Designing a nanobody against riboflavin synthase

This site on riboflavin synthase from Alphaproteobacteria asks a binder to cover greasy and charged surfaces at once. Loops present nonpolar side chains beside acidic ones and exposed backbone, while a helix mixes methionine, leucine and tyrosine with basic residues. A partner has to bury the nonpolar parts without leaving polar groups stranded. All structures and binding effects described here are model predictions, and none is an experimental finding.

Target sequence: MFSGIVTNLGKLTFFDKLKKVIAINSNLKNVNLGDSISCNGICLTVSKKENKTLFFNVSEETVSKTNLSKSTINDIINLEKSLKSGDEISGHLVFGHVDGISKVIKINNLGNSYEVLFETTKNISKFLIEKCSICLDGVSLTVNYVKKNNFKISIIPYTWKNTTFQNLKIGSTLNTEVDMLARYVFKALNK

Starting nanobody: EVQLVESGGGLVQAGGSLRLSCAASGFTGLDYIATWYRQAPGKEREWVAAIFPDGVTDYADSVKGRFTISRDNSKNTVYLQMNSLKPEDTAVYYCNVLDHIGPGRYRVYWGQGTQVTVSS

The predicted pose of the binder on its target:
Amino acid sequence: MFSGIVTNLGKLTFFDKLKKVIAINSNLKNVNLGDSISCNGICLTVSKKENKTLFFNVSEETVSKTNLSKSTINDIINLEKSLKSGDEISGHLVFGHVDGISKVIKINNLGNSYEVLFETTKNISKFLIEKCSICLDGVSLTVNYVKKNNFKISIIPYTWKNTTFQNLKIGSTLNTEVDMLARYVFKALNK
Amino acid sequence: EVQLVESGGGLVQAGGSLRLSCAASGFTGLDYIATWYRQAPGKEREWVAAIFPDGVTDYADSVKGRFTISRDNSKNTVYLQMNSLKPEDTAVYYCNVLDHIGPGRYRVYWGQGTQVTVSS
Repeated sequence: MFSGIVTNLGKLTFFDKLKKVIAINSNLKNVNLGDSISCNGICLTVSKKENKTLFFNVSEETVSKTNLSKSTINDIINLEKSLKSGDEISGHLVFGHVDGISKVIKINNLGNSYEVLFETTKNISKFLIEKCSICLDGVSLTVNYVKKNNFKISIIPYTWKNTTFQNLKIGSTLNTEVDMLARYVFKALNK
Repeated sequence: EVQLVESGGGLVQAGGSLRLSCAASGFTGLDYIATWYRQAPGKEREWVAAIFPDGVTDYADSVKGRFTISRDNSKNTVYLQMNSLKPEDTAVYYCNVLDHIGPGRYRVYWGQGTQVTVSS
């Protein structure tokens, strides 16, 4: 369980696609074997630790359903440690279960914010409405606009600077998790 | 002080059934969301099922039709009924509660887990 508040940036230093192992180097503190870490919104479990490098086993399903399939060495990764008992959720409910991919189709720098337009798929967009939460590469954000399979977010400079969002380009693909509350509302209305 | 205590785990043969319980104490109301997770050794932690305060439920595809989440508000207890168990259901099962502490505000709690082992 995560809040979608990125606390650290890591770097992908190793990816063995045959053995399904990745390694991420970071300054993330107080990490033990077996801990759950959000890695660009993917809930992964620490299998091995060497100095500042964390190793994770990844499933074939995880690789195929996420932007990890297109990751290369030296890619920057958004990191968040799992919430502990008694922690307050600062963003929204984030499970670390990626539902699919959204692609950047437009970026506008407005000075006091960045406006980003995404294209996604029908299986994601059906859960989106204005003012709902969404998790993009592990970052909790609010949807400002939805039309068909397109949605728009506004990103404050603090979030832009302190996450992988600072490196977004047109065509960038982001791991997308819909809000569990949006799934709940959708299911309740279609009973 | 909020506490979650899982029980009902154990060893069962494939095709059998188990009922997990999560007794929740120290909550001030019934506006919590309850979730079951599971984790096998060396694997990713997997979301299993959720139940909302009004009784709406949701399930992972891997357990849909076999597992049922329910709650008894009079006992402040959440259940996971697991039927038609398979060896791949072998894991530690964790209760997770999202306690509603104000408008749009939740606090997370975890239980310590209960082992489920399904023999073939």

Residues are numbered sequentially along each chain, without an antibody numbering scheme. In the starting complex, the binder's CDR3 runs along the target loop from L83 to I89, its CDR2 meets the helix from M180 to K187, and its framework adds contacts around target T45, T62 and F95. Each step makes one or more swaps in the binder and is compared with the incumbent, the best design up to that point.

The opening step is F52I/Y106I. F52 in CDR2 rests on target M180 and Y184, while Y106 in CDR3 lies against target I89 and shares a backbone hydrogen bond with it. Predicted binding is weaker, and the model cannot place the variant confidently. Isoleucine may be too small to replace an aromatic ring, but either swap could be responsible.

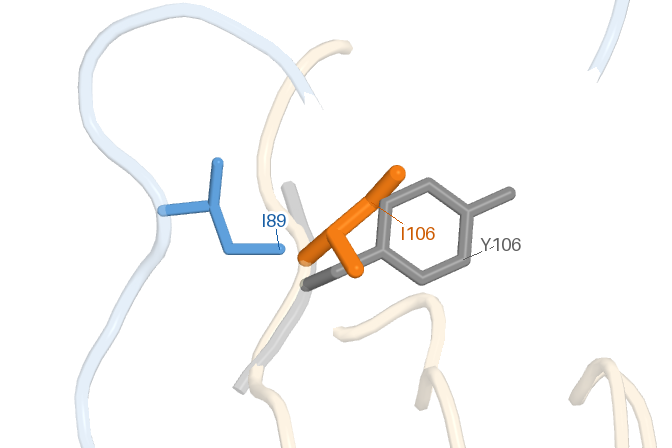
Y106I beside target I89, with the old side chain in gray, the new one in orange and target residues in blue. Throughout, dashed lines are the polar contacts of just the one model drawn; the text follows the consensus of the predictions, so the two can differ.

D31N/D58E pairs a swap in CDR1, where D31 has no consistent contact with the target, with one in CDR2, where D58 forms a salt bridge to target K187. The variant is less likely to bind, by the model, and has no reliable pose. Glutamate keeps the charge but may carry it too far out, although D31N could equally be the cause.

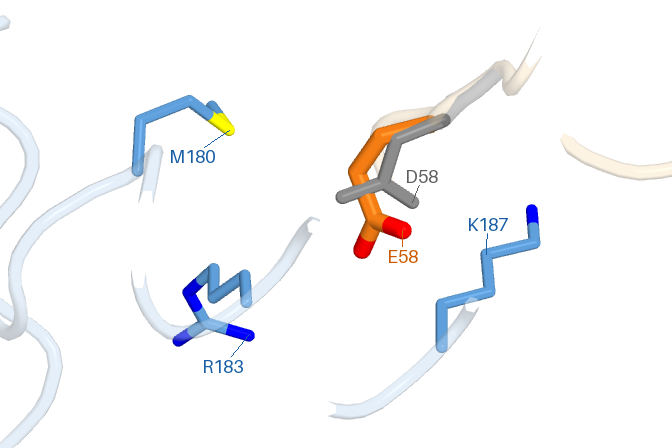
D58E with target M180, R183 and K187.

R105Y/R107K changes CDR3 arginines that both form salt bridges with target E88. R107 also lies against target G86 and D87 and hydrogen-bonds to the G86 backbone. The pair is predicted to destabilize the complex severely, leaving its arrangement uncertain. Tyrosine removes a positive charge and lysine lacks arginine's broad hydrogen-bonding head, so both could loosen the hold on this acidic loop.

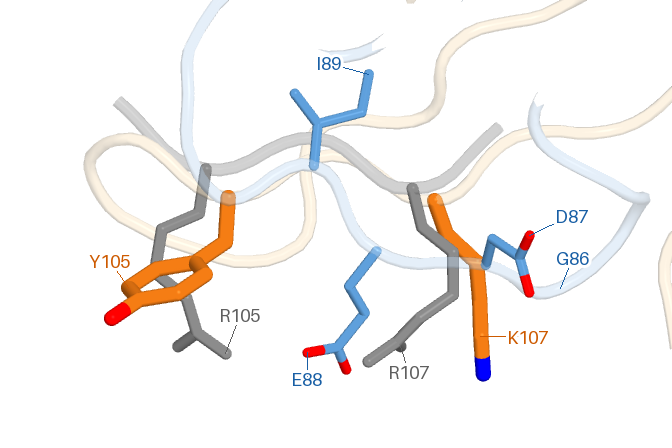
R105Y/R107K with target G86, D87, E88 and I89.

L98R replaces a CDR3 leucine that sits against target M1 and L93. Predicted binding is much weaker, and no dependable pose emerges. A long, charged side chain is probably hard to accommodate among these nonpolar neighbors.

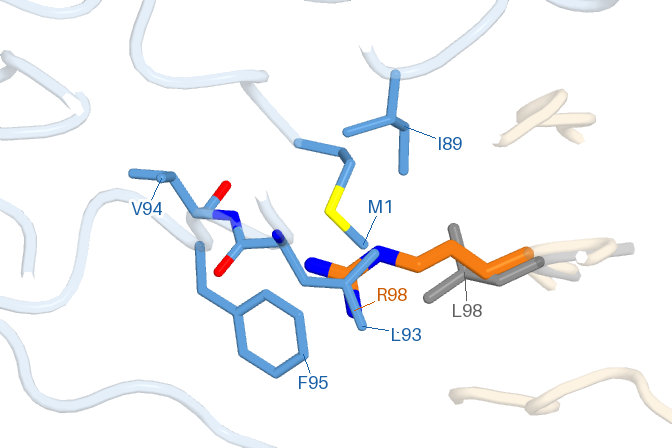
L98R laid onto the earlier design's pose, with target M1, I89, L93, V94 and F95.

T57A trims a CDR2 residue that reaches target K187 through a backbone hydrogen bond. The swap is predicted to stabilize the complex, and this design becomes the incumbent. A57 keeps the same bond, which needs no particular side chain. The contacts do not explain the gain.

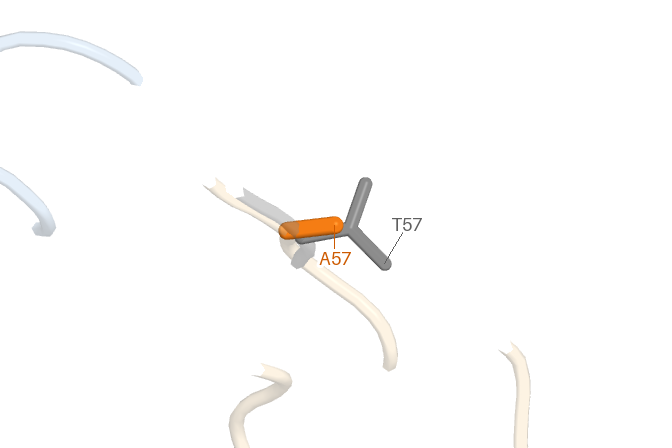
T57A, with no target residue near enough to be drawn.

R107Y changes the arginine that, in the new incumbent, lies against target G86 and hydrogen-bonds to its backbone. By the model, the variant is far less likely to bind, and its position on the target is unresolved. This swap stands alone, so it points to R107 itself. A stiff, neutral ring probably cannot reproduce arginine's reach to the backbone or its attraction to the nearby acids.

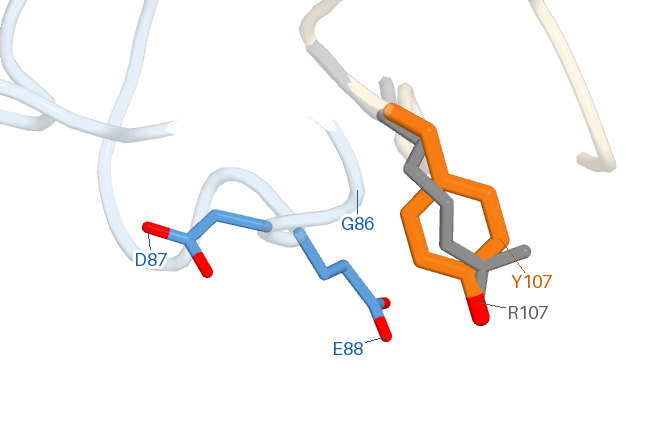
R107Y with target G86, D87 and E88.

F52M/D54F alters the CDR2 surface facing the helix. F52 covers target M180, L181 and Y184, and D54 both touches Y184 and hydrogen-bonds to it. Predicted binding is much weaker, with no trustworthy pose. Phenylalanine cannot make the aspartate's hydrogen bond, and methionine trades a flat ring for a flexible chain, but their effects cannot be separated.

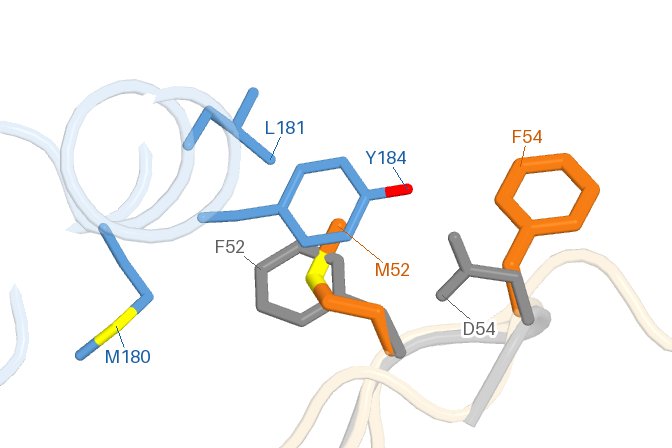
F52M/D54F laid onto the earlier design's pose, with target M180, L181 and Y184.

I101Y puts an aromatic ring in CDR3 where isoleucine leans on target E88. The swap is predicted to destabilize the complex greatly, and the model settles on no clear placement. The ring may crowd E88 or disturb the shape of CDR3, though there are no dependable contacts to confirm either idea.

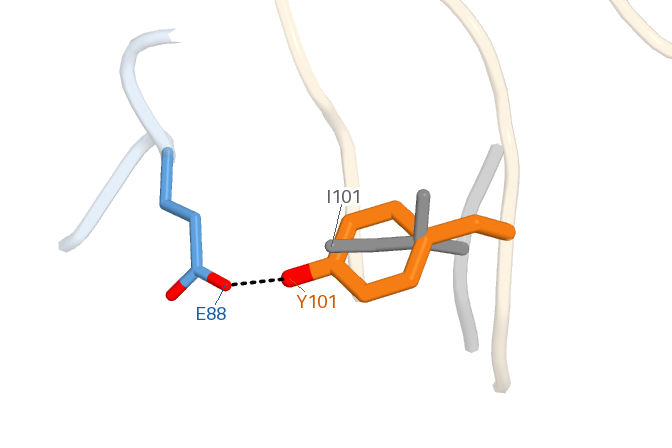
I101Y beside target E88.

V56M lengthens a CDR2 side chain that touches target Y184. The variant is less likely to bind, by the model. M56 nevertheless extends to target K187 and A188, and the backbones of binder R45 and W47 gain hydrogen bonds to target H97, while binder Y106 loses touch with target L93. That loss, or the cost of ordering a flexible methionine, may outweigh the added contact.

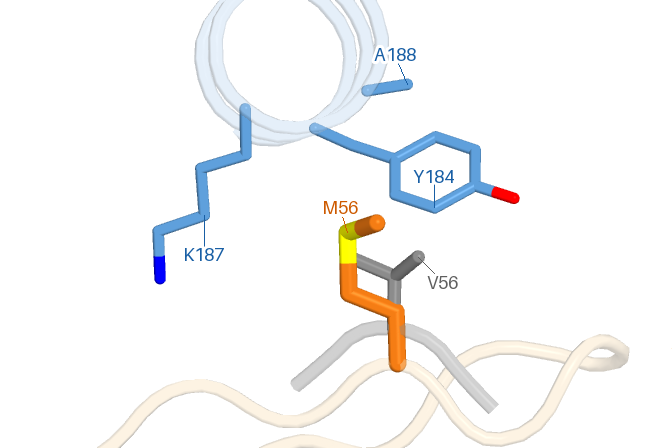
V56M with target Y184, K187 and A188.

R105V changes, on its own, the CDR3 arginine that forms a salt bridge with target E88. Predicted binding is weaker. V105 only grazes target E88 and I89, and binder R107 now rests against E88. The lost charge pairing is the likely cost, and the neighboring arginine apparently does not make up for it.

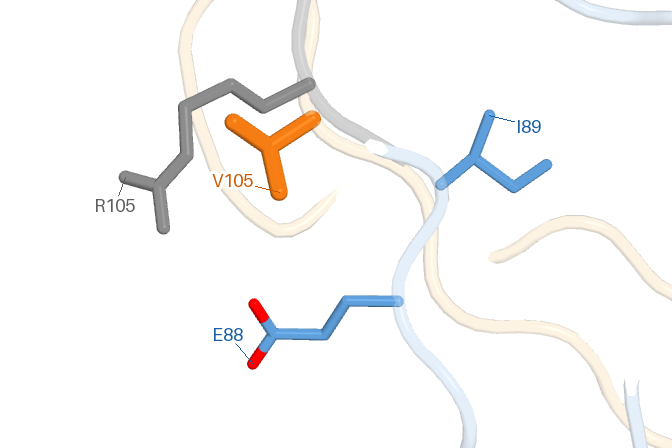
R105V with target E88 and I89.

I101L/Y106D acts on CDR3, where I101 touches target E88 and Y106 covers target I89 and L93 while bonding to the I89 backbone. The variant is far less likely to bind, by the model, and cannot be positioned with confidence. Aspartate would bring a negative charge to a greasy patch near E88, which is a plausible cause, but the change in branching at 101 may also matter.

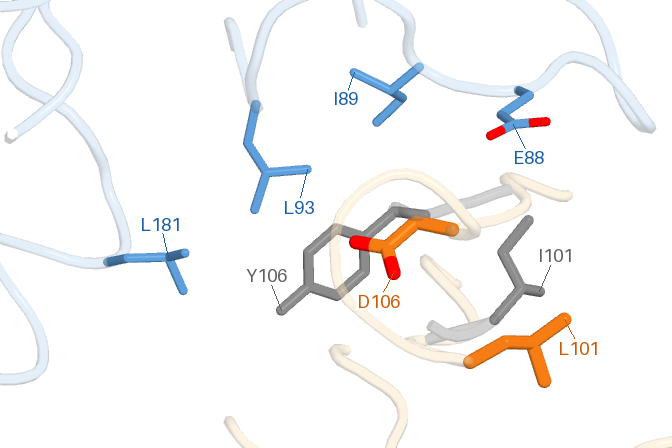
I101L/Y106D laid onto the earlier design's pose, with target E88, I89, L93 and L181.

V56I/Y106W enlarges both the valine on target Y184 and the tyrosine on target I89 and L93. Together the swaps are predicted to stabilize the complex, and both join T57A in the incumbent. I56 reaches target K187 and A188 as well as Y184. W106 retains the tyrosine's contacts, including the backbone bond, and adds target L181. Fuller nonpolar packing probably helps, though this step cannot divide the credit. Methionine at 56 reaches the same residues without a predicted benefit, so any advantage of isoleucine may lie in its more rigid, branched shape.

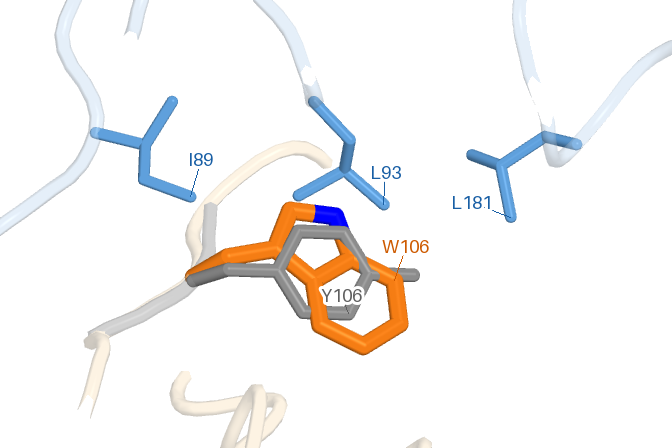
Y106W with target I89, L93 and L181.

Y109T shrinks a CDR3 residue that lies over target S85 and G86. Predicted binding is much weaker. T109 hardly reaches S85, and other contacts disappear too: binder Y37 with target F95, binder W106 with target L93, and the hydrogen bond from binder R107 to the target G86 backbone. The ring seems to cover this flat stretch of loop and help keep its neighbors seated.

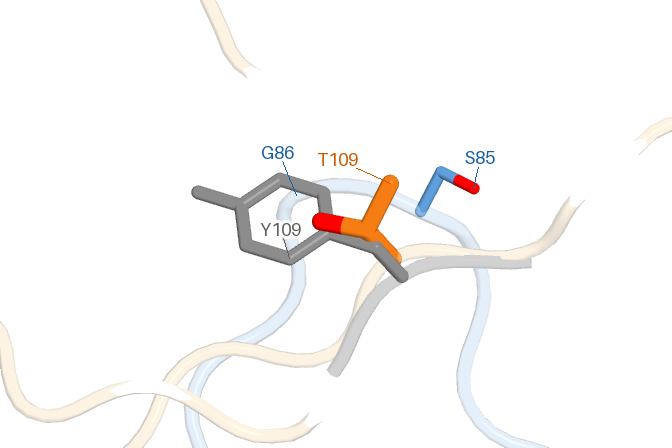
Y109T with target S85 and G86.

N96D introduces a charge at the base of CDR3, where asparagine only brushes target M1. The swap is predicted to destabilize the complex strongly. D96 sits more closely against M1, but the binder shifts. Its G42 loses a backbone hydrogen bond to target N57, its D58 loses the salt bridge to target K187, and its L98 leaves M1. A partly buried carboxylate may be costly enough to force this rearrangement.

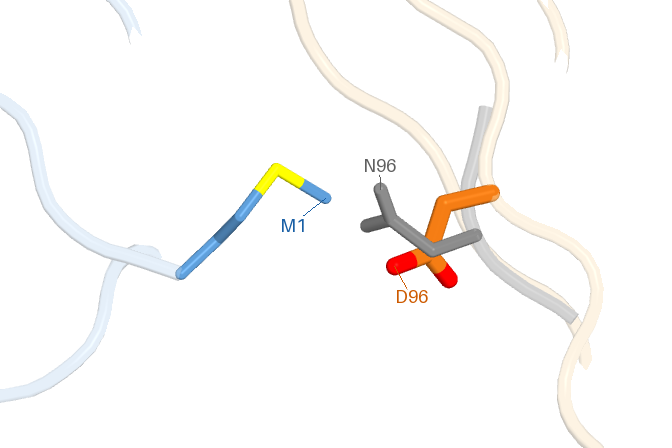
N96D beside target M1.

W106L replaces the tryptophan that spans target I89, L93 and L181. By the model, the variant is far less likely to bind. L106 keeps the backbone bond and the packing with I89 but reaches neither of the target's leucines. Elsewhere, binder Y37 gains contact with target M1 and binder G42 loses its bond to target N57. This single swap suggests that the position needs a broad ring and that being nonpolar is not enough.

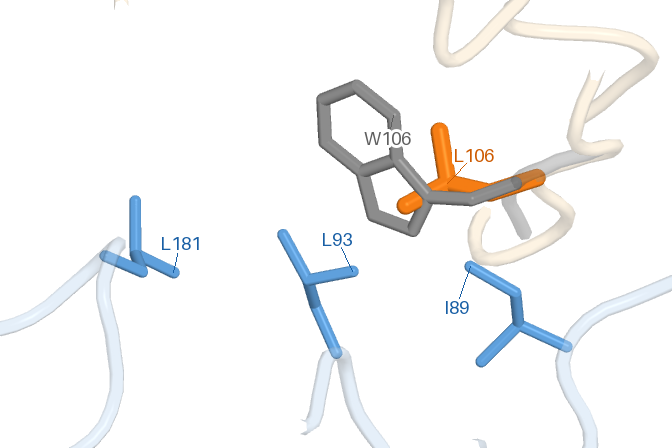
W106L with target I89, L93 and L181.

D54N/I56V neutralizes the aspartate bonded to target Y184 and returns position 56, which covers target Y184, K187 and A188, to valine. Predicted binding is much weaker. N54 keeps the hydrogen bond and the packing, but V56 touches only Y184. Binder D58 stops packing against target K187 and binder Y37 leaves target F95, while binder R107 gains contact with target D87. Reduced coverage of the helix is a likely contributor, although losing a negative charge near its basic residues could also count.

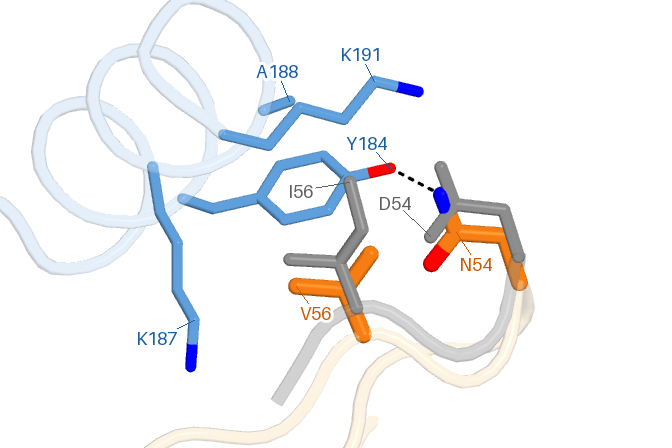
D54N/I56V with target Y184, K187, A188 and K191.

L98N puts a polar amide in place of the leucine that now touches target M1, L93 and F95. The swap is predicted to stabilize the complex and is carried into the incumbent. N98 stays against M1 and L93, gives up F95 and shows no new hydrogen bond to the target, so its contacts leave the gain unexplained. Taken with L98R, the result suggests that a compact, neutral side chain fits here even when it is polar.

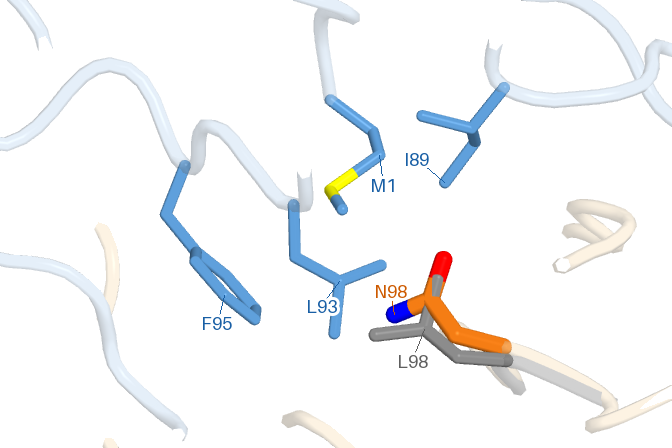
L98N with target M1, I89, L93 and F95.

The best design overall carries V56I/T57A/L98N/Y106W. Its predicted binding is much stronger than that of the starting nanobody, although the model is only moderately confident in the interface.

Final nanobody: EVQLVESGGGLVQAGGSLRLSCAASGFTGLDYIATWYRQAPGKEREWVAAIFPDGIADYADSVKGRFTISRDNSKNTVYLQMNSLKPEDTAVYYCNVNDHIGPGRWRVYWGQGTQVTVSS

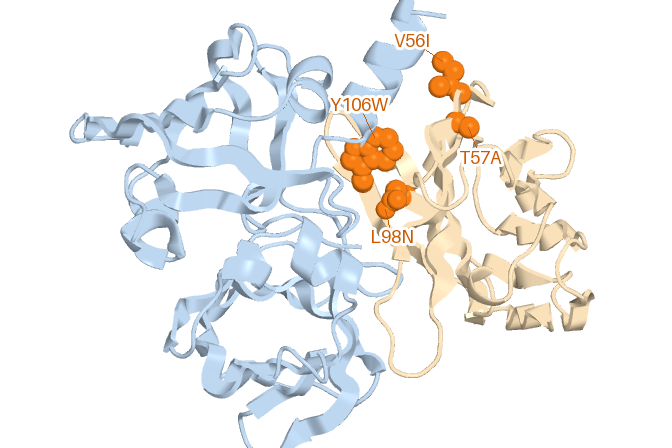
The whole final complex, with the target in pale blue, the binder in pale orange and side chains that differ from the start as orange spheres.

Against this target, the predictions favor a CDR3 that pairs with the backbone of the S85 to I89 loop and matches its side chains to the surfaces alongside. Binder position 106 does best with a large aromatic, tryptophan, bridging target I89, L93 and L181. Arginines at binder 105 and 107 suit target E88 and the G86 backbone, tyrosine at 109 covers target S85 and G86, and isoleucine remains the choice at 101. Near target M1, the model prefers compact, neutral asparagines at binder 96 and 98.

On the helix, the favored CDR2 has F52 against target M180, L181 and Y184, D54 bonded to Y184, a branched I56 on Y184, K187 and A188, and D58 paired with R183 and K187, with alanine at 57. The evidence for 52, 54, 58 and isoleucine at 56 comes from combined swaps and is less certain. Binder framework residues Y37, Q39, E44, W47 and W110 complete the modelled interface but are never varied.

The predictions argue against adding charge at binder 96 or 98, shrinking the rings at 106 or 109, removing either arginine facing target E88, and placing tyrosine at 101 or methionine at 56. They also give no reason to pursue extra contacts for their own sake, since a side chain can touch more of the target while the complex as a whole fares worse.